Recognition of a putative zinc protease domain by an antibody Fv

The starting design was an antibody Fv whose two chains lay on different parts of the target, a putative ATP-dependent zinc protease domain-containing protein. None of these binders was made or assayed; structures and binding effects alike were computed.

Target: MTAKITVGWREWLSLPELGIEKVKAKIDTGARTSCIHALNIEEYEVDGEKWVKFITQPLQEDEETQVVCNAKVKKKKHVTSSGGQKELRYFIETTLHSGKYSWPIEITLTSRATMKFRMLLGRTAMENRIVVDPALSHLL

Starting design: VH: QVQLQESGPGLVKPSQTLSLTCSFSGFSATSPSFLVGWIRQPSGKGLEWLAHIGVTDKKLYNPSLKSRLTISKDTSKNQVSLKITSVTAADTAVYFCAHISAFALYFNYWGQGTLVTVSS VL: DIQMTQSTSSLSASVGDRVTITCRASQSILGLLNWYQQKPGKAVKLLIYYNNNLHSGVPSRFSGSGSGTDYTLTISSLQQEDFATYFCQQGLNPRLTFGQGTKLEIK

Residues were numbered sequentially along each chain. Heavy CDR-H1 and CDR-H2 covered target Ser14, Pro16, Glu17, Glu21, Thr95 and His97, while CDR-H3 rested on target Val67 and Val68. The light chain lay along the strands bearing target Tyr44, Val46, Trp51, Lys53 and Asn70, and reached Asp47 in a target loop. Each mutation was made in the working design, the best variant so far.

Trial 1. Heavy P32R replaced a CDR-H1 proline that rested against target Ser14. Computationally, the variant bound far less favorably than the starting design and was dropped. No reliable pose emerged, though the long, charged arginine may have been hard to accommodate.

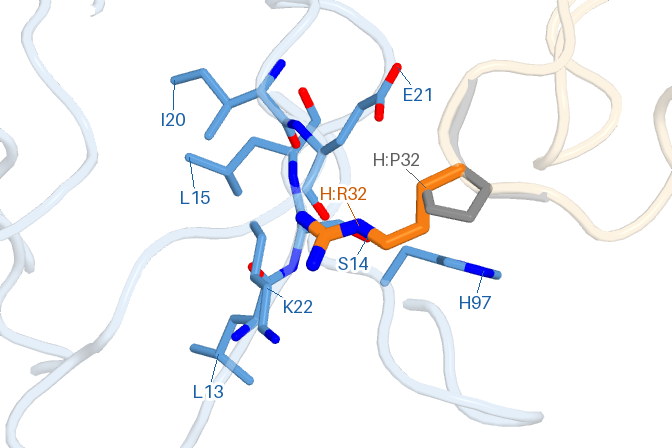
Heavy P32R overlaid on the earlier pose, with the old side chain gray, the new one orange, and target residues including Ser14, Glu21 and His97 blue. Only one of the repeated predictions is pictured each time, with dashes for its possible hydrogen bonds; the text goes by what most predictions agree on, which may be fewer bonds.

Trial 2. Heavy S33G removed a CDR-H1 side chain that touched target Glu21. The change greatly decreased predicted affinity and was rejected. The complex could not be modelled with confidence; glycine may have both sacrificed the contact and loosened the loop.

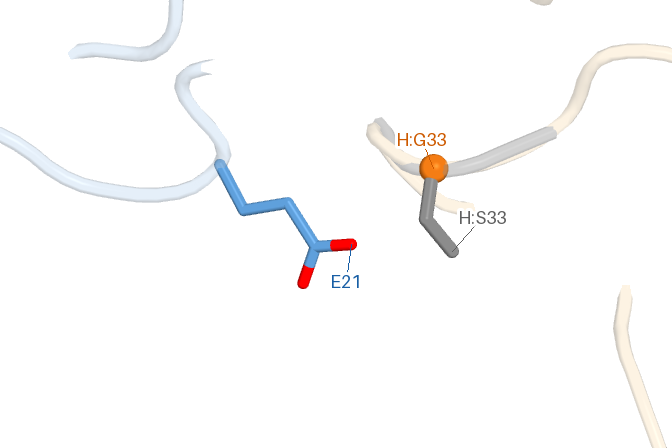
Heavy S33G beside target Glu21.

Trial 3. Light L32W enlarged a CDR-L1 leucine lying against target Lys53. So mutated, the binder was expected to bind about as strongly, and leucine stayed. Tryptophan touched target Lys53, Val68, Cys69 and Asn70, and light Asn93 gained a hydrogen bond to target Asp47. The added contacts brought no evident benefit.

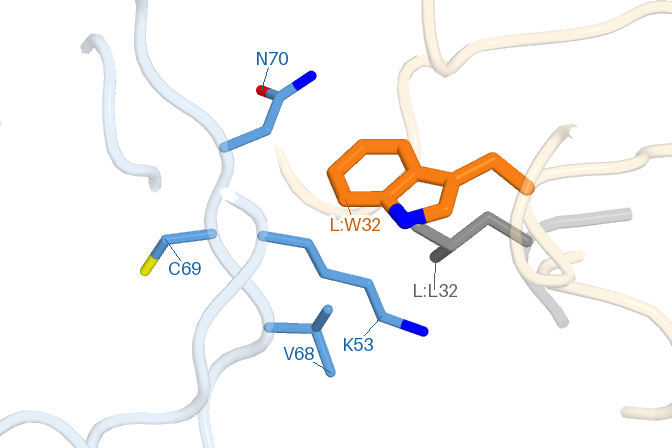
Light L32W with target Lys53, Val68, Cys69 and Asn70.

Trial 4. Light R95I replaced a CDR-L3 arginine that formed a salt bridge with target Asp47. The mutation strengthened predicted binding and entered the working design. Isoleucine made no lasting target contact, although light Pro94 now met target Asn70. The contacts did not readily explain the gain; the loop may have settled more favorably.

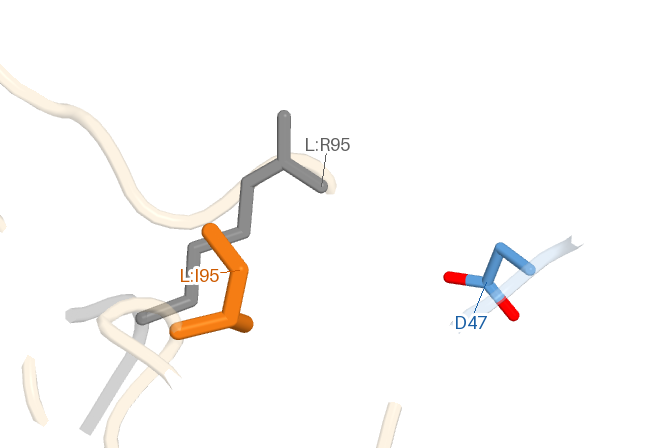
Light R95I near target Asp47.

Trial 5. Heavy V55F put an aromatic ring in place of a CDR-H2 valine seated on target Pro16. Following this mutation, the binder was predicted to bind much less tightly, so valine remained. The pose was uncertain, but phenylalanine was plausibly too bulky for the site.

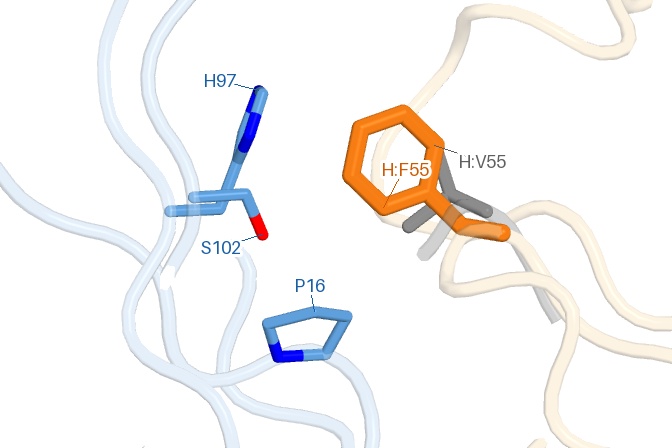
Heavy V55F with target Pro16, His97 and Ser102.

Trial 6. Light N93L exchanged a CDR-L3 asparagine that touched target Tyr44 and Val46. Against the working design, the variant ranked far higher for predicted binding and was adopted. Leucine lay against target Trp51 and Asn70, and its backbone took over hydrogen bonds to target Tyr44 and Asn70 from light Leu92. The backbone of light Gly91 also bonded to that asparagine, which light Pro94 no longer touched. A nonpolar side chain beside the tryptophan probably seated the loop better.

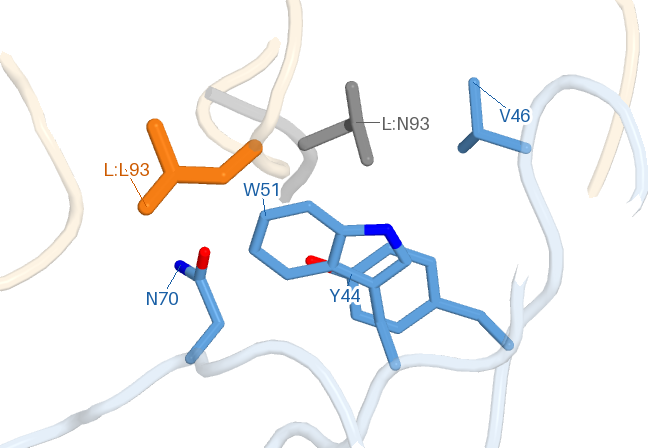
Light N93L among target Tyr44, Val46, Trp51 and Asn70.

Trial 7. Light P94L replaced the CDR-L3 proline lying on target Val46 and Trp51. In the computation, the variant bound far less favorably, and proline was kept. No dependable pose was obtained. Since leucine is also nonpolar, the proline's shape or backbone restraint probably mattered.

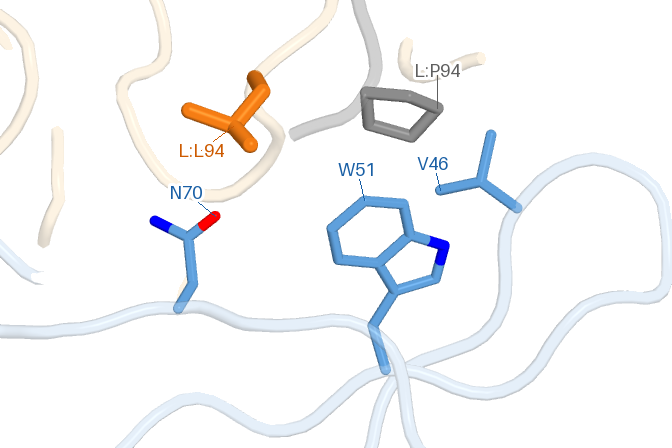
Light P94L overlaid on the earlier pose, with target Val46, Trp51 and Asn70.

Trial 8. Heavy P32H substituted histidine for the proline against target Ser14. The change decreased predicted affinity and was discarded. Histidine touched and hydrogen-bonded to target Glu21, while heavy Ser33 lost its contact there. Together with the arginine result, this suggested that compact, rigid proline positioned the loop better than larger polar residues.

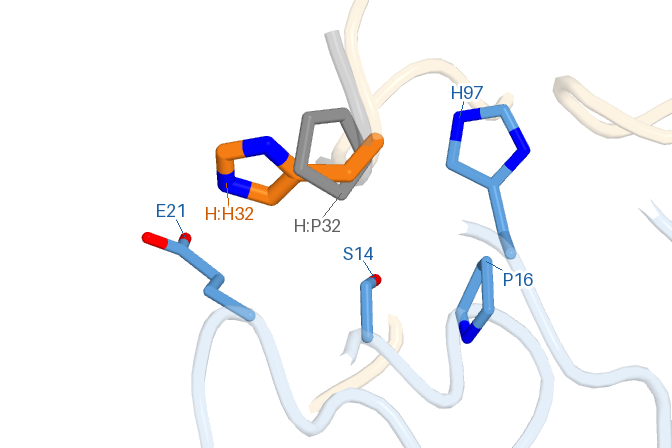
Heavy P32H with target Ser14, Pro16, Glu21 and His97.

Trial 9. Heavy G54Y added a side chain at a CDR-H2 position with no persistent target contact. With this mutation the binder was expected to bind more strongly, and it became the working design. Tyrosine lay against target Glu17, which also gained a hydrogen bond from heavy Thr56 and a salt bridge from heavy Lys58. Heavy Thr56 traded contact with target His97 for Pro16. The ring probably filled vacant space and organized the loop around the glutamate.

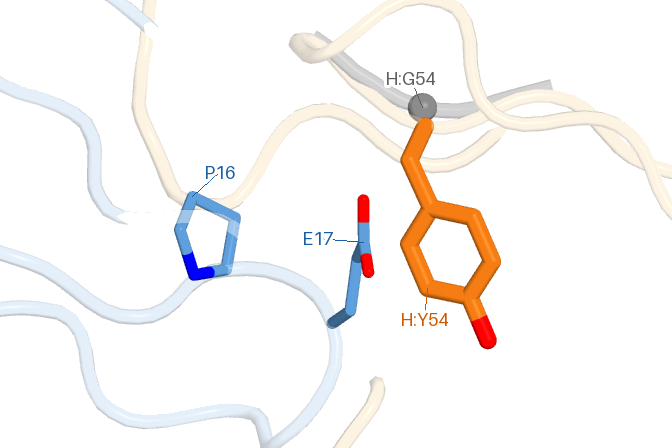
Heavy G54Y beside target Pro16 and Glu17.

Trial 10. Light P94S placed serine where proline met target Val46 and Trp51. It sharply weakened predicted binding and was rejected. The pose was unresolved, but with a small polar residue faring poorly too, excess bulk alone seemed unlikely to explain this position's sensitivity.

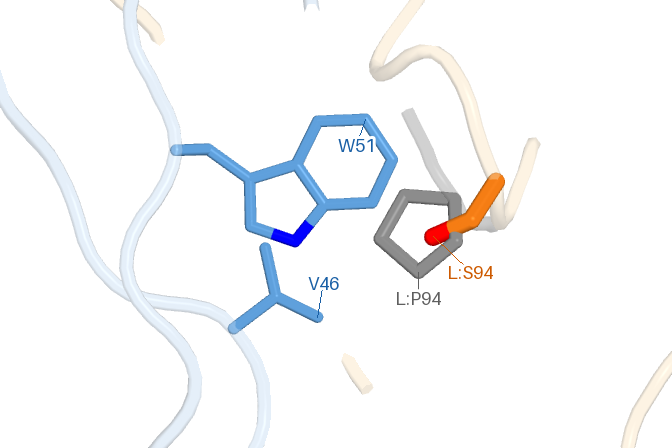
Light P94S beside target Val46 and Trp51.

Trial 11. Heavy K58L replaced the CDR-H2 lysine that touched target Glu17 and paired with its charge. Afterward the binder was predicted to bind about as tightly, and lysine stayed. Leucine still touched the glutamate, now joined in that packing by heavy Thr56, so the salt bridge appeared dispensable.

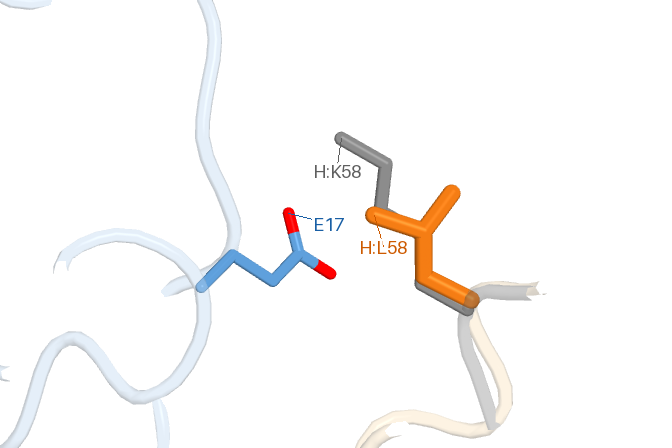
Heavy K58L beside target Glu17.

Trial 12. Heavy Y54K exchanged the tyrosine on target Glu17 for lysine. Compared with the working design, the variant ranked far lower for predicted binding and was dropped. Lysine touched the glutamate and hydrogen-bonded to its backbone, but heavy Thr56 lost its bond to that residue, and heavy Ser33 left target Glu21. A flexible, positive chain apparently could not replace the broad ring's support.

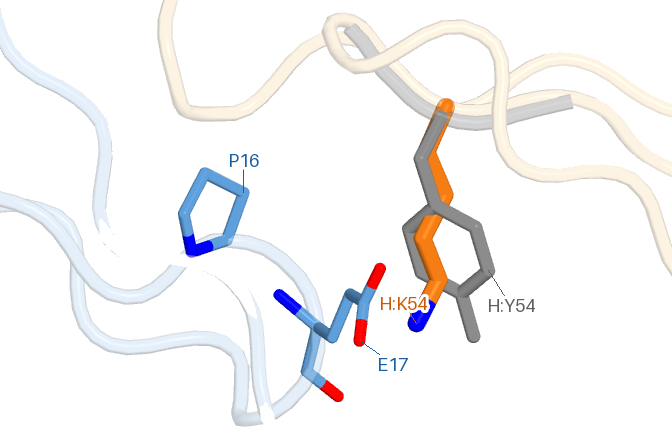
Heavy Y54K with target Pro16 and Glu17.

Trial 13. Light L93Q replaced the leucine that lay on target Trp51 and Asn70 and bonded through its backbone to target Tyr44 and Asn70. Computationally, the variant bound less favorably, so leucine remained. Glutamine hydrogen-bonded to target Tyr44 and touched Val46 and Trp51, but the backbone bonds from light positions 91 and 93 disappeared. Like asparagine, this polar amide seemed to seat the loop less well.

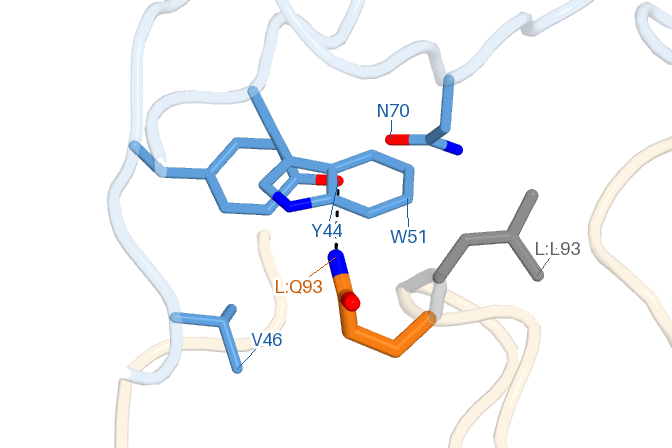
Light L93Q among target Tyr44, Val46, Trp51 and Asn70.

Trial 14. Light P94R substituted arginine for the proline on target Val46 and Trp51. The change greatly lowered predicted affinity and was discarded. Arginine touched target Trp51 and hydrogen-bonded to the target backbone at Glu17 and Asn70. However, the backbone bonds from light Gly91 to target Asn70 and from light Leu93 to target Tyr44 were lost, again suggesting that proline maintained the loop's shape.

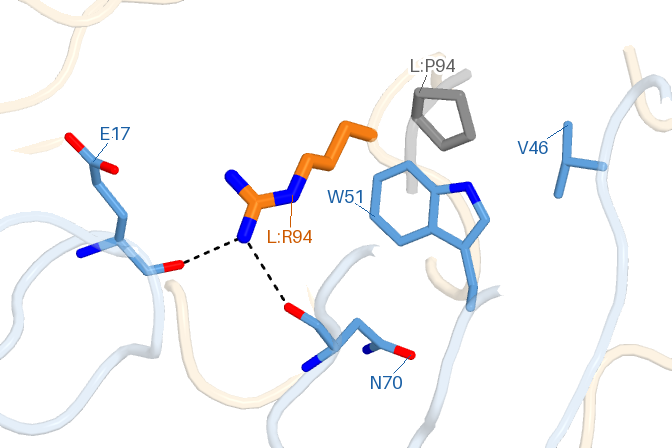
Light P94R with target Glu17, Val46, Trp51 and Asn70.

Trial 15. Heavy K58Y replaced the lysine salt-bridged to target Glu17. It left predicted binding essentially unchanged and was not carried forward. Tyrosine still touched the glutamate, while light Gly91 lost its bond to target Asn70. As with leucine here, uncharged contact seemed sufficient.

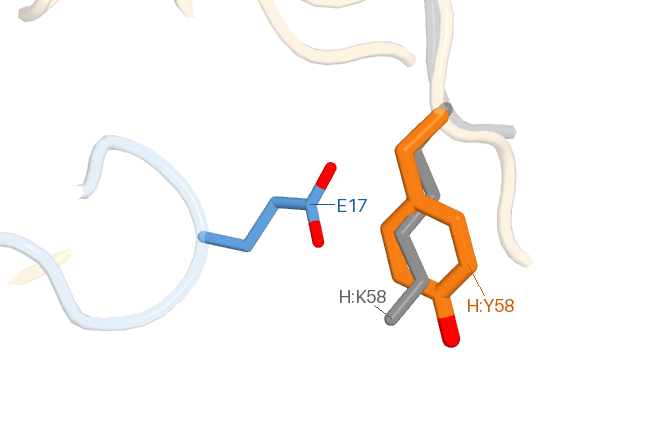
Heavy K58Y beside target Glu17.

Trial 16. Heavy F103Y added a hydroxyl to the CDR-H3 ring resting on target Val67 and Val68. The mutated binder was expected to bind about as strongly, and phenylalanine stayed. Tyrosine covered the same valines, suggesting that the hydroxyl added little.

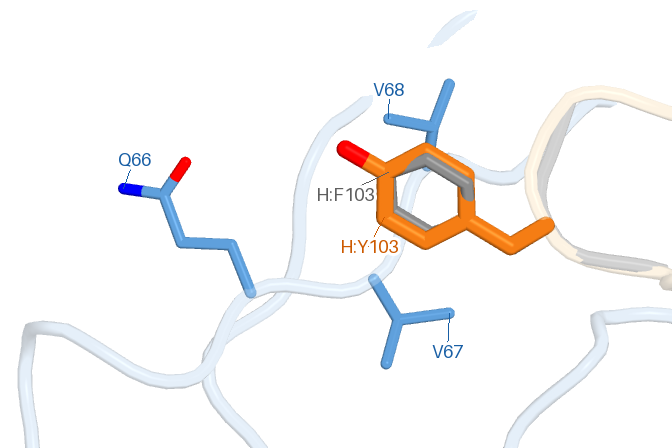
Heavy F103Y with target Gln66, Val67 and Val68.

The best design carried light R95I, light N93L and heavy G54Y. It ranked far above the start for predicted binding, with a confidently modelled interface.

Final design: VH: QVQLQESGPGLVKPSQTLSLTCSFSGFSATSPSFLVGWIRQPSGKGLEWLAHIYVTDKKLYNPSLKSRLTISKDTSKNQVSLKITSVTAADTAVYFCAHISAFALYFNYWGQGTLVTVSS VL: DIQMTQSTSSLSASVGDRVTITCRASQSILGLLNWYQQKPGKAVKLLIYYNNNLHSGVPSRFSGSGSGTDYTLTISSLQQEDFATYFCQQGLLPILTFGQGTKLEIK

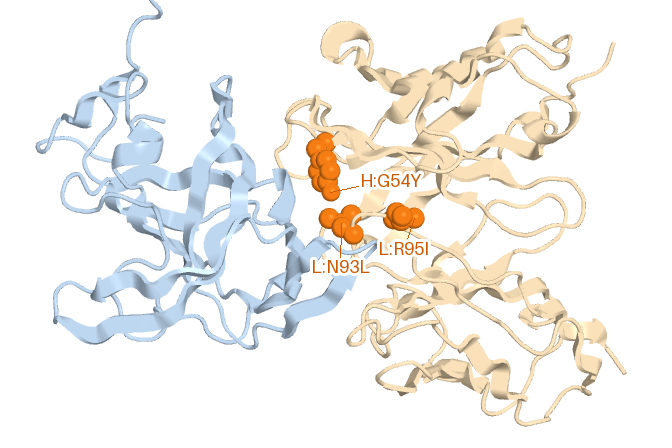
The final complex, with the target pale blue, the binder pale orange and side chains differing from the start as orange spheres.

On the light chain, the predictions favored nonpolar Leu93 and rigid Pro94 against target Trp51, with CDR-L3 backbone hydrogen bonds to target Tyr44 and Asn70, and isoleucine over arginine at light position 95. On the heavy chain, they favored aromatic Tyr54 against target Glu17, compact Val55 on target Pro16, and Pro32 and Ser33 against target Ser14 and Glu21. Heavy position 58 tolerated lysine, leucine or tyrosine, heavy 103 either phenylalanine or tyrosine, and light 32 leucine or tryptophan. The predictions argued against replacing either proline, and against glycine at heavy 33, lysine at heavy 54, a bulky ring at heavy 55 and polar amides at light 93. New side-chain hydrogen bonds were a poor exchange when neighboring contacts were lost.